The target is the co-chaperone DjlA N-terminal domain-containing protein from Phyllobacteriaceae.

Target sequence: MVGRTSFGFLGRFGRSADLRAFDEGLRRCDVHPAQVPEGAKLAAVRLVQQFSPDATALPDAAYREAASLLAFCIQGEARLGEILGPEEAALLSHRLQAATDSEGRLDAALVLLALHAGLVSPDVRAEFSLRIVQE

Starting nanobody, numbered sequentially along the chain: QVQLQESGGGLVQAGGSLRLSCAASGSTSSIDYMGWYRQAPGKEREQVAGIFSTGVTYYADSVKGRFTISRDNDTVYLQMNSLKPEDTAVYYCAATSRLRGGRLEFIIYWGQGTQVTVSS

Structure prediction before any mutation:
Amino acid sequence: MVGRTSFGFLGRFGRSADLRAFDEGLRRCDVHPAQVPEGAKLAAVRLVQQFSPDATALPDAAYREAASLLAFCIQGEARLGEILGPEEAALLSHRLQAATDSEGRLDAALVLLALHAGLVSPDVRAEFSLRIVQE
Amino acid sequence: QVQLQESGGGLVQAGGSLRLSCAASGSTSSIDYMGWYRQAPGKEREQVAGIFSTGVTYYADSVKGRFTISRDNDTVYLQMNSLKPEDTAVYYCAATSRLRGGRLEFIIYWGQGTQVTVSS
Repeated sequence: MVGRTSFGFLGRFGRSADLRAFDEGLRRCDVHPAQVPEGAKLAAVRLVQQFSPDATALPDAAYREAASLLAFCIQGEARLGEILGPEEAALLSHRLQAATDSEGRLDAALVLLALHAGLVSPDVRAEFSLRIVQE
Repeated sequence: QVQLQESGGGLVQAGGSLRLSCAASGSTSSIDYMGWYRQAPGKEREQVAGIFSTGVTYYADSVKGRFTISRDNDTVYLQMNSLKPEDTAVYYCAATSRLRGGRLEFIIYWGQGTQVTVSS
């Protein structure tokens, strides 16, 4: 039972519940929260809230799901398949594909954030043609 | 399309402040994200700060607490306080917009760059 983590004092006391839920999503994907810039995590949390009709009642799952998409950008499908199993990794792969092919407003903003923050691995960039092109 | 005009760079001593400005013109209603990048000699260009059209801001950890991005209509500002020699770089304004209906593609427009030099 892990009611308390070995992460350290700052990680437990200096964070909002929303950021804590986001960090749990990252950990589930074997992305240590310290690997993601604090600014990117804060922006992602704010984006989830901006695209919600009732930000005061957002479930923890909304933040964990956004974190999973960001973690997919970082880790790639193969690595997440090892961690979460191939079915769950494939669902995240499909979600990322849908964001690039459609009008998933939150997911598109999260991908744009990941691109600008330098969080998208080369394999994911190549596989999904995730790029910001020069005109 | 979008044109970006930067200003505000210069030479400043460590601990000093500068304010960069970037005015966007053209098809500005399509801009999803504006921000500042910097590039020091021999290094890759890196994101410093950005602001989404919704008002959500992003800061690189290296500048958090010292730099503040803000937007007034189509002009973006970067207030840079407590400057360090490590902040020396060419700073580029960038605007990113979604293109084409029906498919998500992003295009970035760059300013000309403005030199910021922080001396000891």

All structures and outcomes here were computed rather than measured, with each effect inferred by comparing predicted interfaces.

## Variant 1: Y33→T and F106→V

With Y33→T in CDR1 and F106→V in CDR3, predicted affinity fell sharply from the starting design. T33 still lay against the target's H116, adding a hydrogen bond to it and contact with L112. V106 kept the target's L112 but no longer reached I132. Giving up two aromatic rings probably cost hydrophobic burial, although either edit could have been responsible.

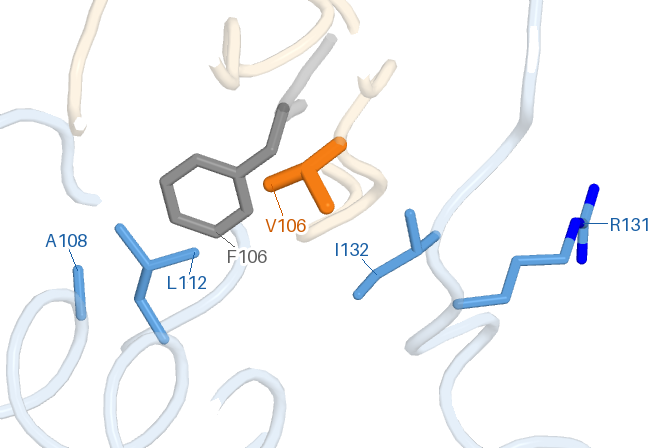
F106→V near the target's A108, L112, R131 and I132, with the old side chain gray, the new one orange and target residues blue. Only one of the repeated predictions is pictured each time, with dashes for its possible hydrogen bonds; the text follows the consensus of the predictions, so the two can differ.

## Variant 2: G55→F

The CDR2 edit G55→F had an essentially neutral predicted effect. Neither glycine nor phenylalanine made lasting contact with the target, so the added ring apparently had nothing to bury against. The starting design remained the running best.

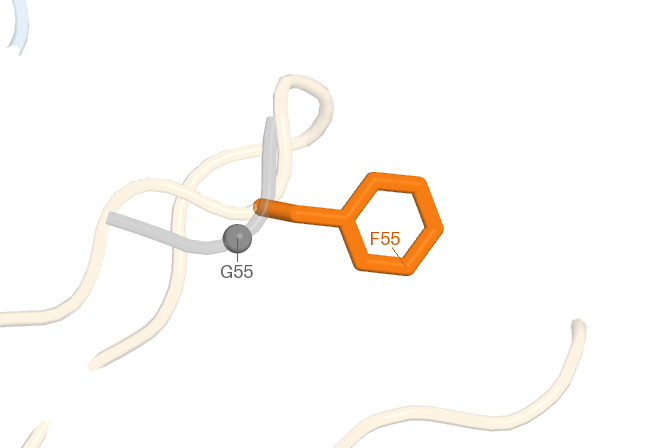
G55→F, with no target residue near enough to be drawn.

## Variant 3: Y58→W and L104→G

Together, Y58→W in CDR2 and L104→G in CDR3 were predicted to be tolerated, without gain. The tryptophan kept tyrosine's contacts with the target's G39, A40 and L113 and extended to A43 and A117. Glycine gave up leucine's packing against the target's T100 and A108. A gain may have offset a loss, or neither edit may have mattered much. Neither was kept.

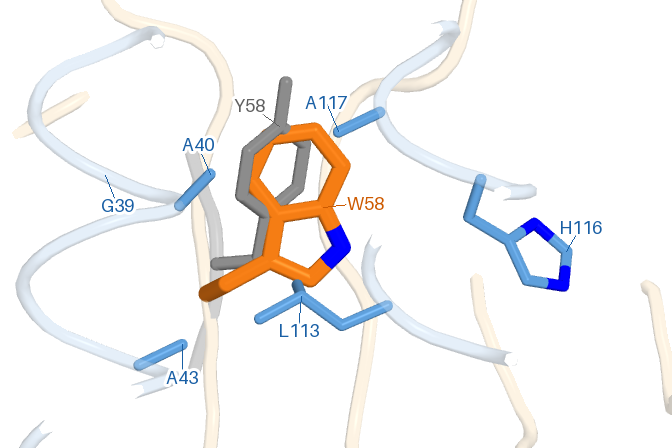
Y58→W beside the target's G39, A40, A43, L113, H116 and A117.

## Variant 4: Y58→T

Y58→T on its own left predicted affinity about where it was, and was not carried forward. Threonine lost the ring's packing on the target's G39 and A40, but hydrogen-bonded to the G39 backbone and still met L113. This patch of small helical residues evidently did not require an aromatic partner.

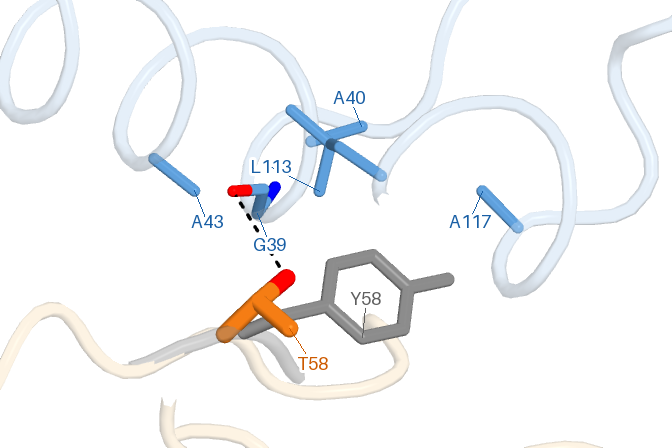
Y58→T with the target's G39, A40, A43, L113 and A117.

## Variant 5: Y59→R

For Y59→R in CDR2, the predicted effect was positive, and this variant became the running best. Both side chains only grazed the target's G39. The binder's framework residue Q47 gained a hydrogen bond to the backbone of the target's H116, but that bond had also appeared with G55→F to no benefit. The contacts therefore leave the improvement unexplained.

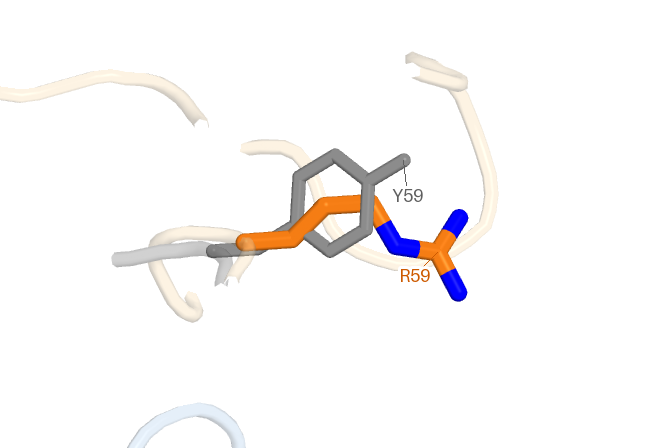
Y59→R, with no target residue close enough to appear.

## Variant 6: V56→Y

V56→Y in CDR2 was predicted to be severely damaging. Valine had nestled among A43, R46, L47 and Q50 on a target helix. With tyrosine there, the complex could not be modelled reliably, so no new contacts can be described. Most likely the long ring did not fit a site suited to a compact hydrophobic side chain.

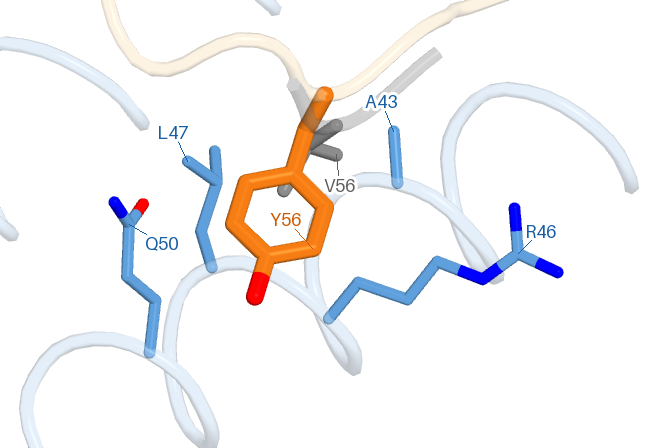
V56→Y among the target's A43, R46, L47 and Q50.

## Variant 7: T96→S and F106→S

The CDR3 edits T96→S and F106→S made little difference to predicted affinity and were not retained. Serine 96 preserved the hydrogen bond to the target's H116, as a hydroxyl group readily can. F106 had packed against the target's L112, L115 and I132 and paired by its backbone with R131 and V133, whereas serine only brushed that region. The binder's Y58 and L99 picked up contacts, but it is unclear why so large a loss cost so little.

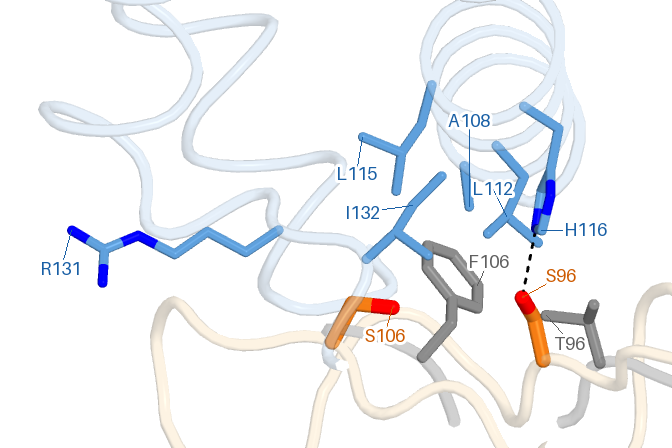
T96→S and F106→S with the target's A108, L112, L115, H116, R131 and I132.

## Variant 8: Y58→K and I108→S

Combining Y58→K with I108→S in CDR3 had a strongly negative predicted effect. Lysine packed on the target's A40, A43 and L113, bringing a charge to a nonpolar patch. Serine kept the backbone hydrogen bonds to the target's V133 and E135 but lost isoleucine's packing on I132 and Q134. The binder's W110 also lost its hydrogen bond to Q134. A poorly placed charge and an uncovered hydrophobic strand are both plausible causes.

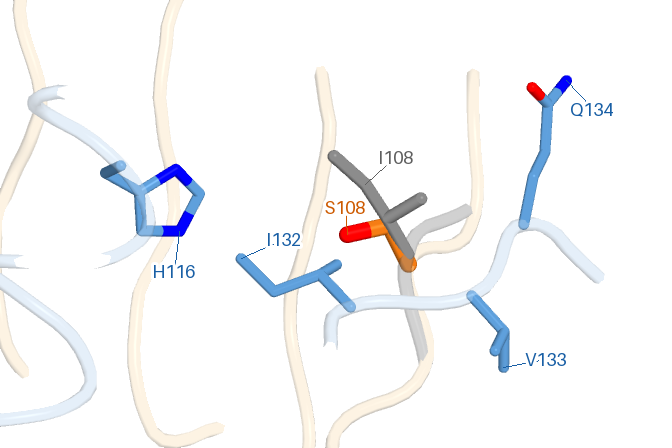
I108→S near the target's H116, I132, V133 and Q134.

## Variant 9: T54→N and T96→D

T54→N in CDR2, paired with T96→D, was predicted to be neutral, and the running best stood. Threonine 54 had packed on the target's Q50 and shared a backbone hydrogen bond with it, while asparagine only skimmed L47, Q50 and F51. Aspartate 96 kept the hydrogen bond to the target's H116 and packed against both it and L112. A short carboxylate seems an acceptable partner for this histidine.

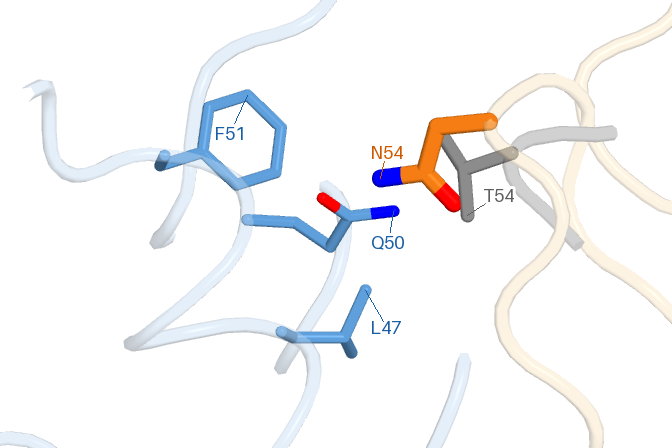
T54→N beside the target's L47, Q50 and F51.

## Variant 10: F106→M

Predicted affinity fell with F106→M. Methionine reached the same target residues, L112, L115 and I132, and kept the backbone pairing with R131 and V133. Nearby, however, the binder's L104 came away from the target's A99 and A108. The flexible chain may have supported the loop less well than the ring, though similar L104 losses had been tolerated in variants 7 and 9.

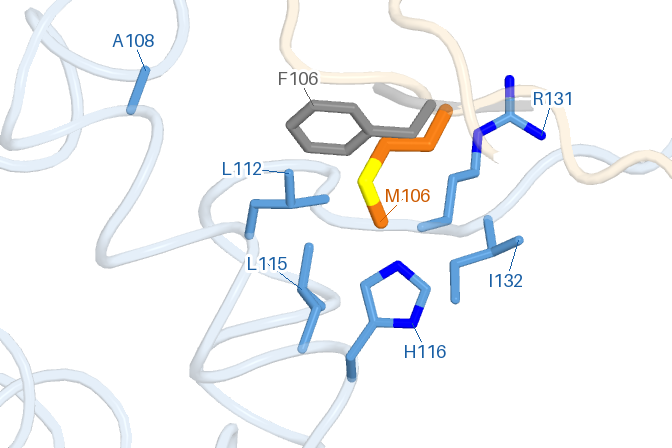
F106→M with the target's A108, L112, L115, H116, R131 and I132.

## Variant 11: F106→N

F106→N was also predicted to be damaging. Asparagine lost both the hydrophobic packing and the backbone pairing, making only glancing contact with the target's L112 and the strand from S129 to V133. An amide is probably a poor match for this leucine- and isoleucine-lined surface. Still, serine had been tolerated alongside T96→S, so polarity cannot be the whole explanation.

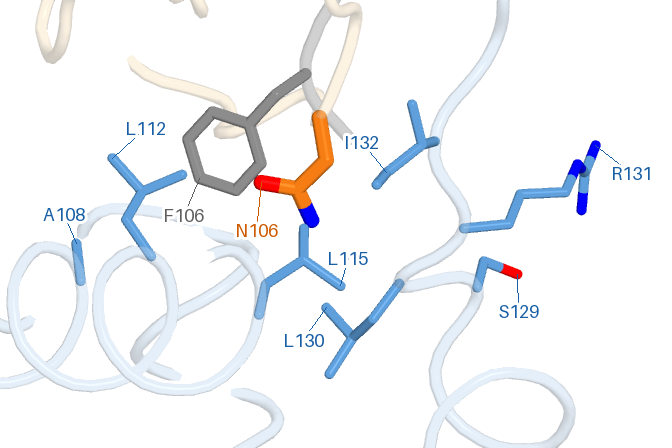
F106→N near the target's A108, L112, L115 and S129 through I132.

## Variant 12: T54→N and I108→L

T54→N together with I108→L was predicted to be advantageous, and both edits joined R59 in the running best. N54 again sat loosely by the target's Q50. Leucine 108 lost isoleucine's packing on the target's I132 and Q134, and its backbone partners changed from V133 and E135 to R131 and V133. The binder's F106 likewise now paired with S129 and R131, while its R98 gained packing on the target's A108.

CDR3 thus appeared to have slid two residues along the target strand, perhaps into a better register. Since T54→N had brought no gain in variant 9, the leucine is the likelier cause, but it was never tested alone.

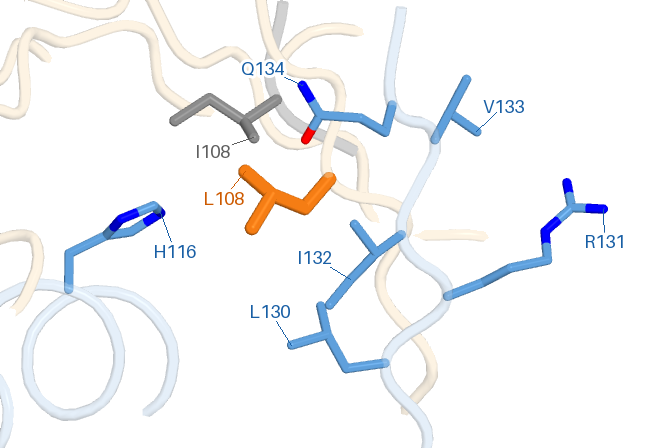
I108→L with the target's H116 and L130 through Q134.

## Variant 13: Y109→I

The predicted effect of Y109→I in CDR3 was negative. Tyrosine had rested on the target's V133, whereas isoleucine made only marginal contact with E135. Further along the loop, the binder's L104 lost its packing on the target's F128 and its backbone bond to S129. The ring may have helped hold CDR3 in place along the strand.

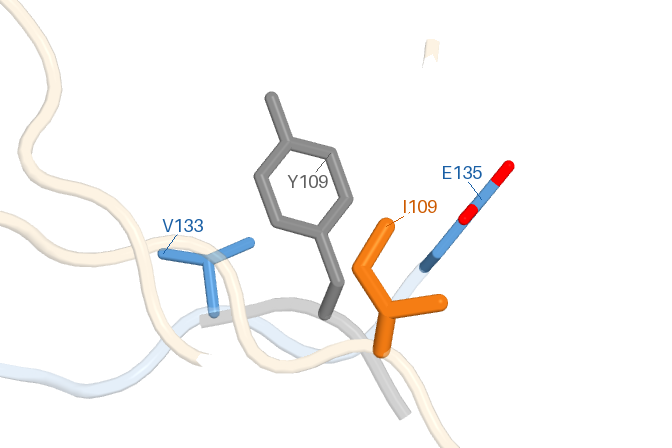
Y109→I beside the target's V133 and E135.

## Variant 14: R103→S

R103→S in CDR3 was predicted to be tolerated but offered no advantage, so arginine stayed. It had only brushed the target's Q97, T100, E127 and S129, and serine still brushed the first two. The binder's E105 lost a hydrogen bond to S129 without evident cost. Position 103 seemed peripheral, despite the nearby acidic E127.

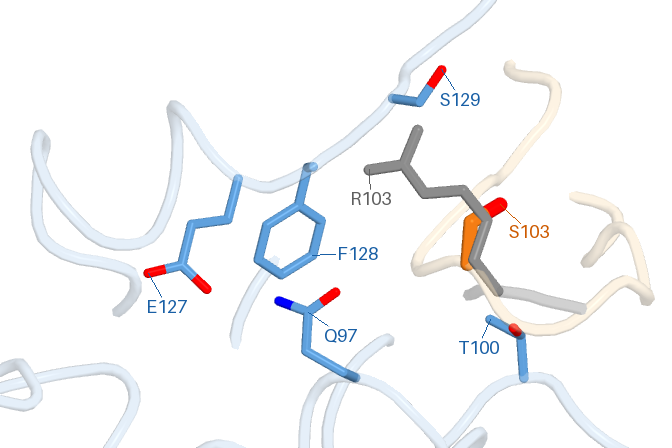
R103→S near the target's Q97, T100, E127, F128 and S129.

## Variant 15: T96→R

With T96→R, predicted affinity dropped steeply. Threonine had packed on the target's L112 and hydrogen-bonded to H116, but the arginine variant gave no dependable binding geometry. Serine and aspartate had both been accommodated here in paired edits. The site therefore probably had room for a short polar group and not for a long, positively charged one.

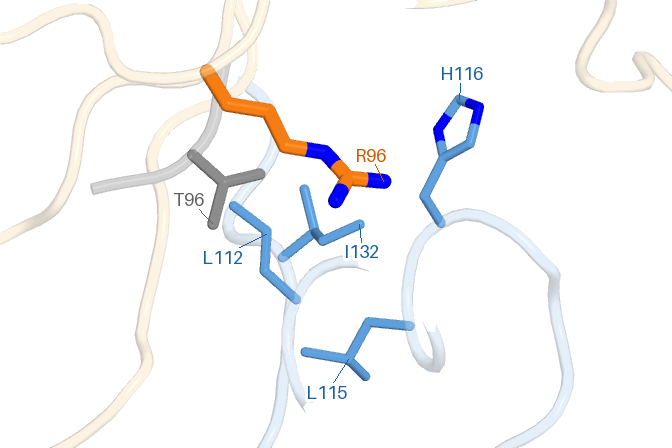
T96→R with the target's L112, L115, H116 and I132.

## Variant 16: N54→T and Y58→Q

Reverting with N54→T while introducing Y58→Q left predicted affinity much the same, and neither edit was adopted. Threonine restored packing on the target's Q50 and also packed on F51. Glutamine exchanged tyrosine's contacts with the target's G39, A40 and A117 for one with A43, and kept L113. Barring compensation between the edits, both positions looked permissive.

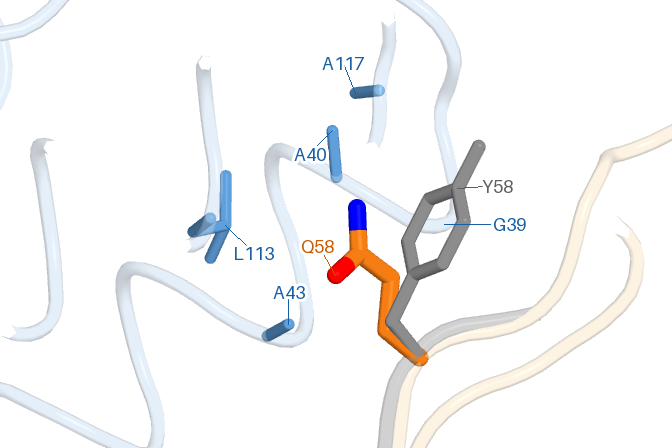
Y58→Q among the target's G39, A40, A43, L113 and A117.

## Variant 17: D32→S and L104→F

D32→S in CDR1 combined with L104→F was predicted to be damaging. Position 32 remained at the fringe of the target's L112. Leucine 104 had sat among the target's L96, A99, V111 and F128. Phenylalanine kept V111 but moved to T100, A108, L115 and L130, switching its backbone partner from S129 to R131. The binder's Y37 and Q47 also stopped packing on the target's H116. The larger ring may have pushed the loop back toward its earlier register, though a contribution from D32→S cannot be excluded.

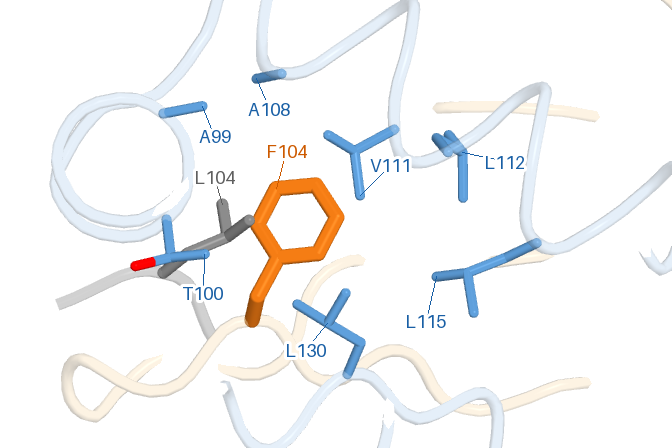
L104→F with the target's A99, T100, A108, V111, L112, L115 and L130.

## Variant 18: F52→V and F106→Y

F52→V in CDR2 with F106→Y produced a large fall in predicted affinity. F52 had bridged two target helices through L47, A109, L112 and L113, and valine held none of these contacts. Tyrosine 106 kept the target's L112 but lost V111 and F128, its backbone pairing moving back to R131 and V133. Emptying the hydrophobic site at 52 is an obvious suspect, but the added hydroxyl at 106 may also have hurt.

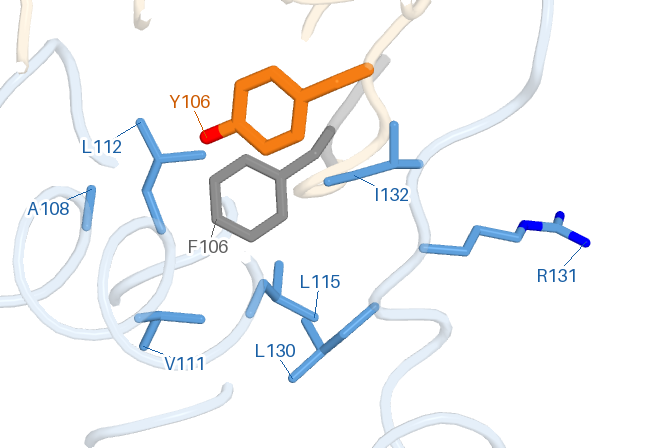
F106→Y near the target's A108, V111, L112, L115, L130, R131 and I132.

## What the predictions favor

The best design overall was variant 12, carrying T54→N, Y59→R and I108→L. Its interface was modelled with confidence, and its predicted affinity was far above that of the start.

Final sequence: QVQLQESGGGLVQAGGSLRLSCAASGSTSSIDYMGWYRQAPGKEREQVAGIFSNGVTYRADSVKGRFTISRDNDTVYLQMNSLKPEDTAVYYCAATSRLRGGRLEFILYWGQGTQVTVSS

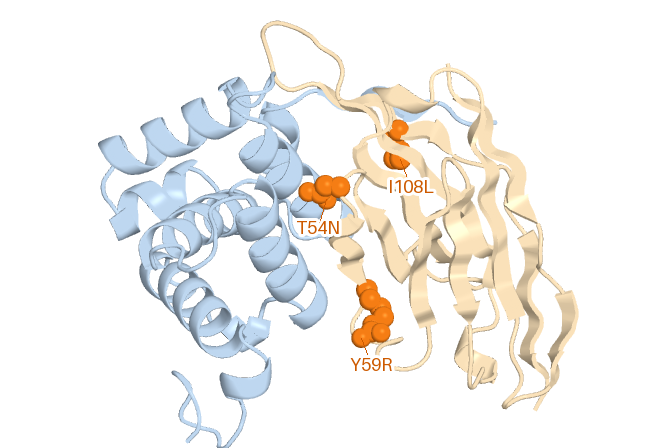
The whole final complex, with the target pale blue, the binder pale orange and side chains that differ from the start as orange spheres.

On the target's helices, the predictions favor a large hydrophobic ring at binder position 52, covering L47, A109, L112 and L113, and a compact hydrophobe at 56 against A43 through Q50. The target's H116 is enclosed by the binder's Y33, Y37, Q47 and T96, with position 96 suited to a short hydrogen-bonding side chain.

Along the target's S129 to V133 strand, they favor backbone pairing with CDR3, supported by leucine at binder positions 104 and 108, phenylalanine at 106 and tyrosine at 109. Arginine is preferred to tyrosine at 59, for reasons the contacts do not reveal. Binder positions 54, 55 and 103 appear forgiving, as does 58 with the uncharged residues tried.

The predictions argue against tyrosine at binder position 56, arginine at 96, methionine or asparagine at 106, and isoleucine at 109. On the weaker evidence of paired edits, they also discourage shrinking Y33 or F52, valine or tyrosine at 106, lysine at 58, phenylalanine at 104 and serine at 108.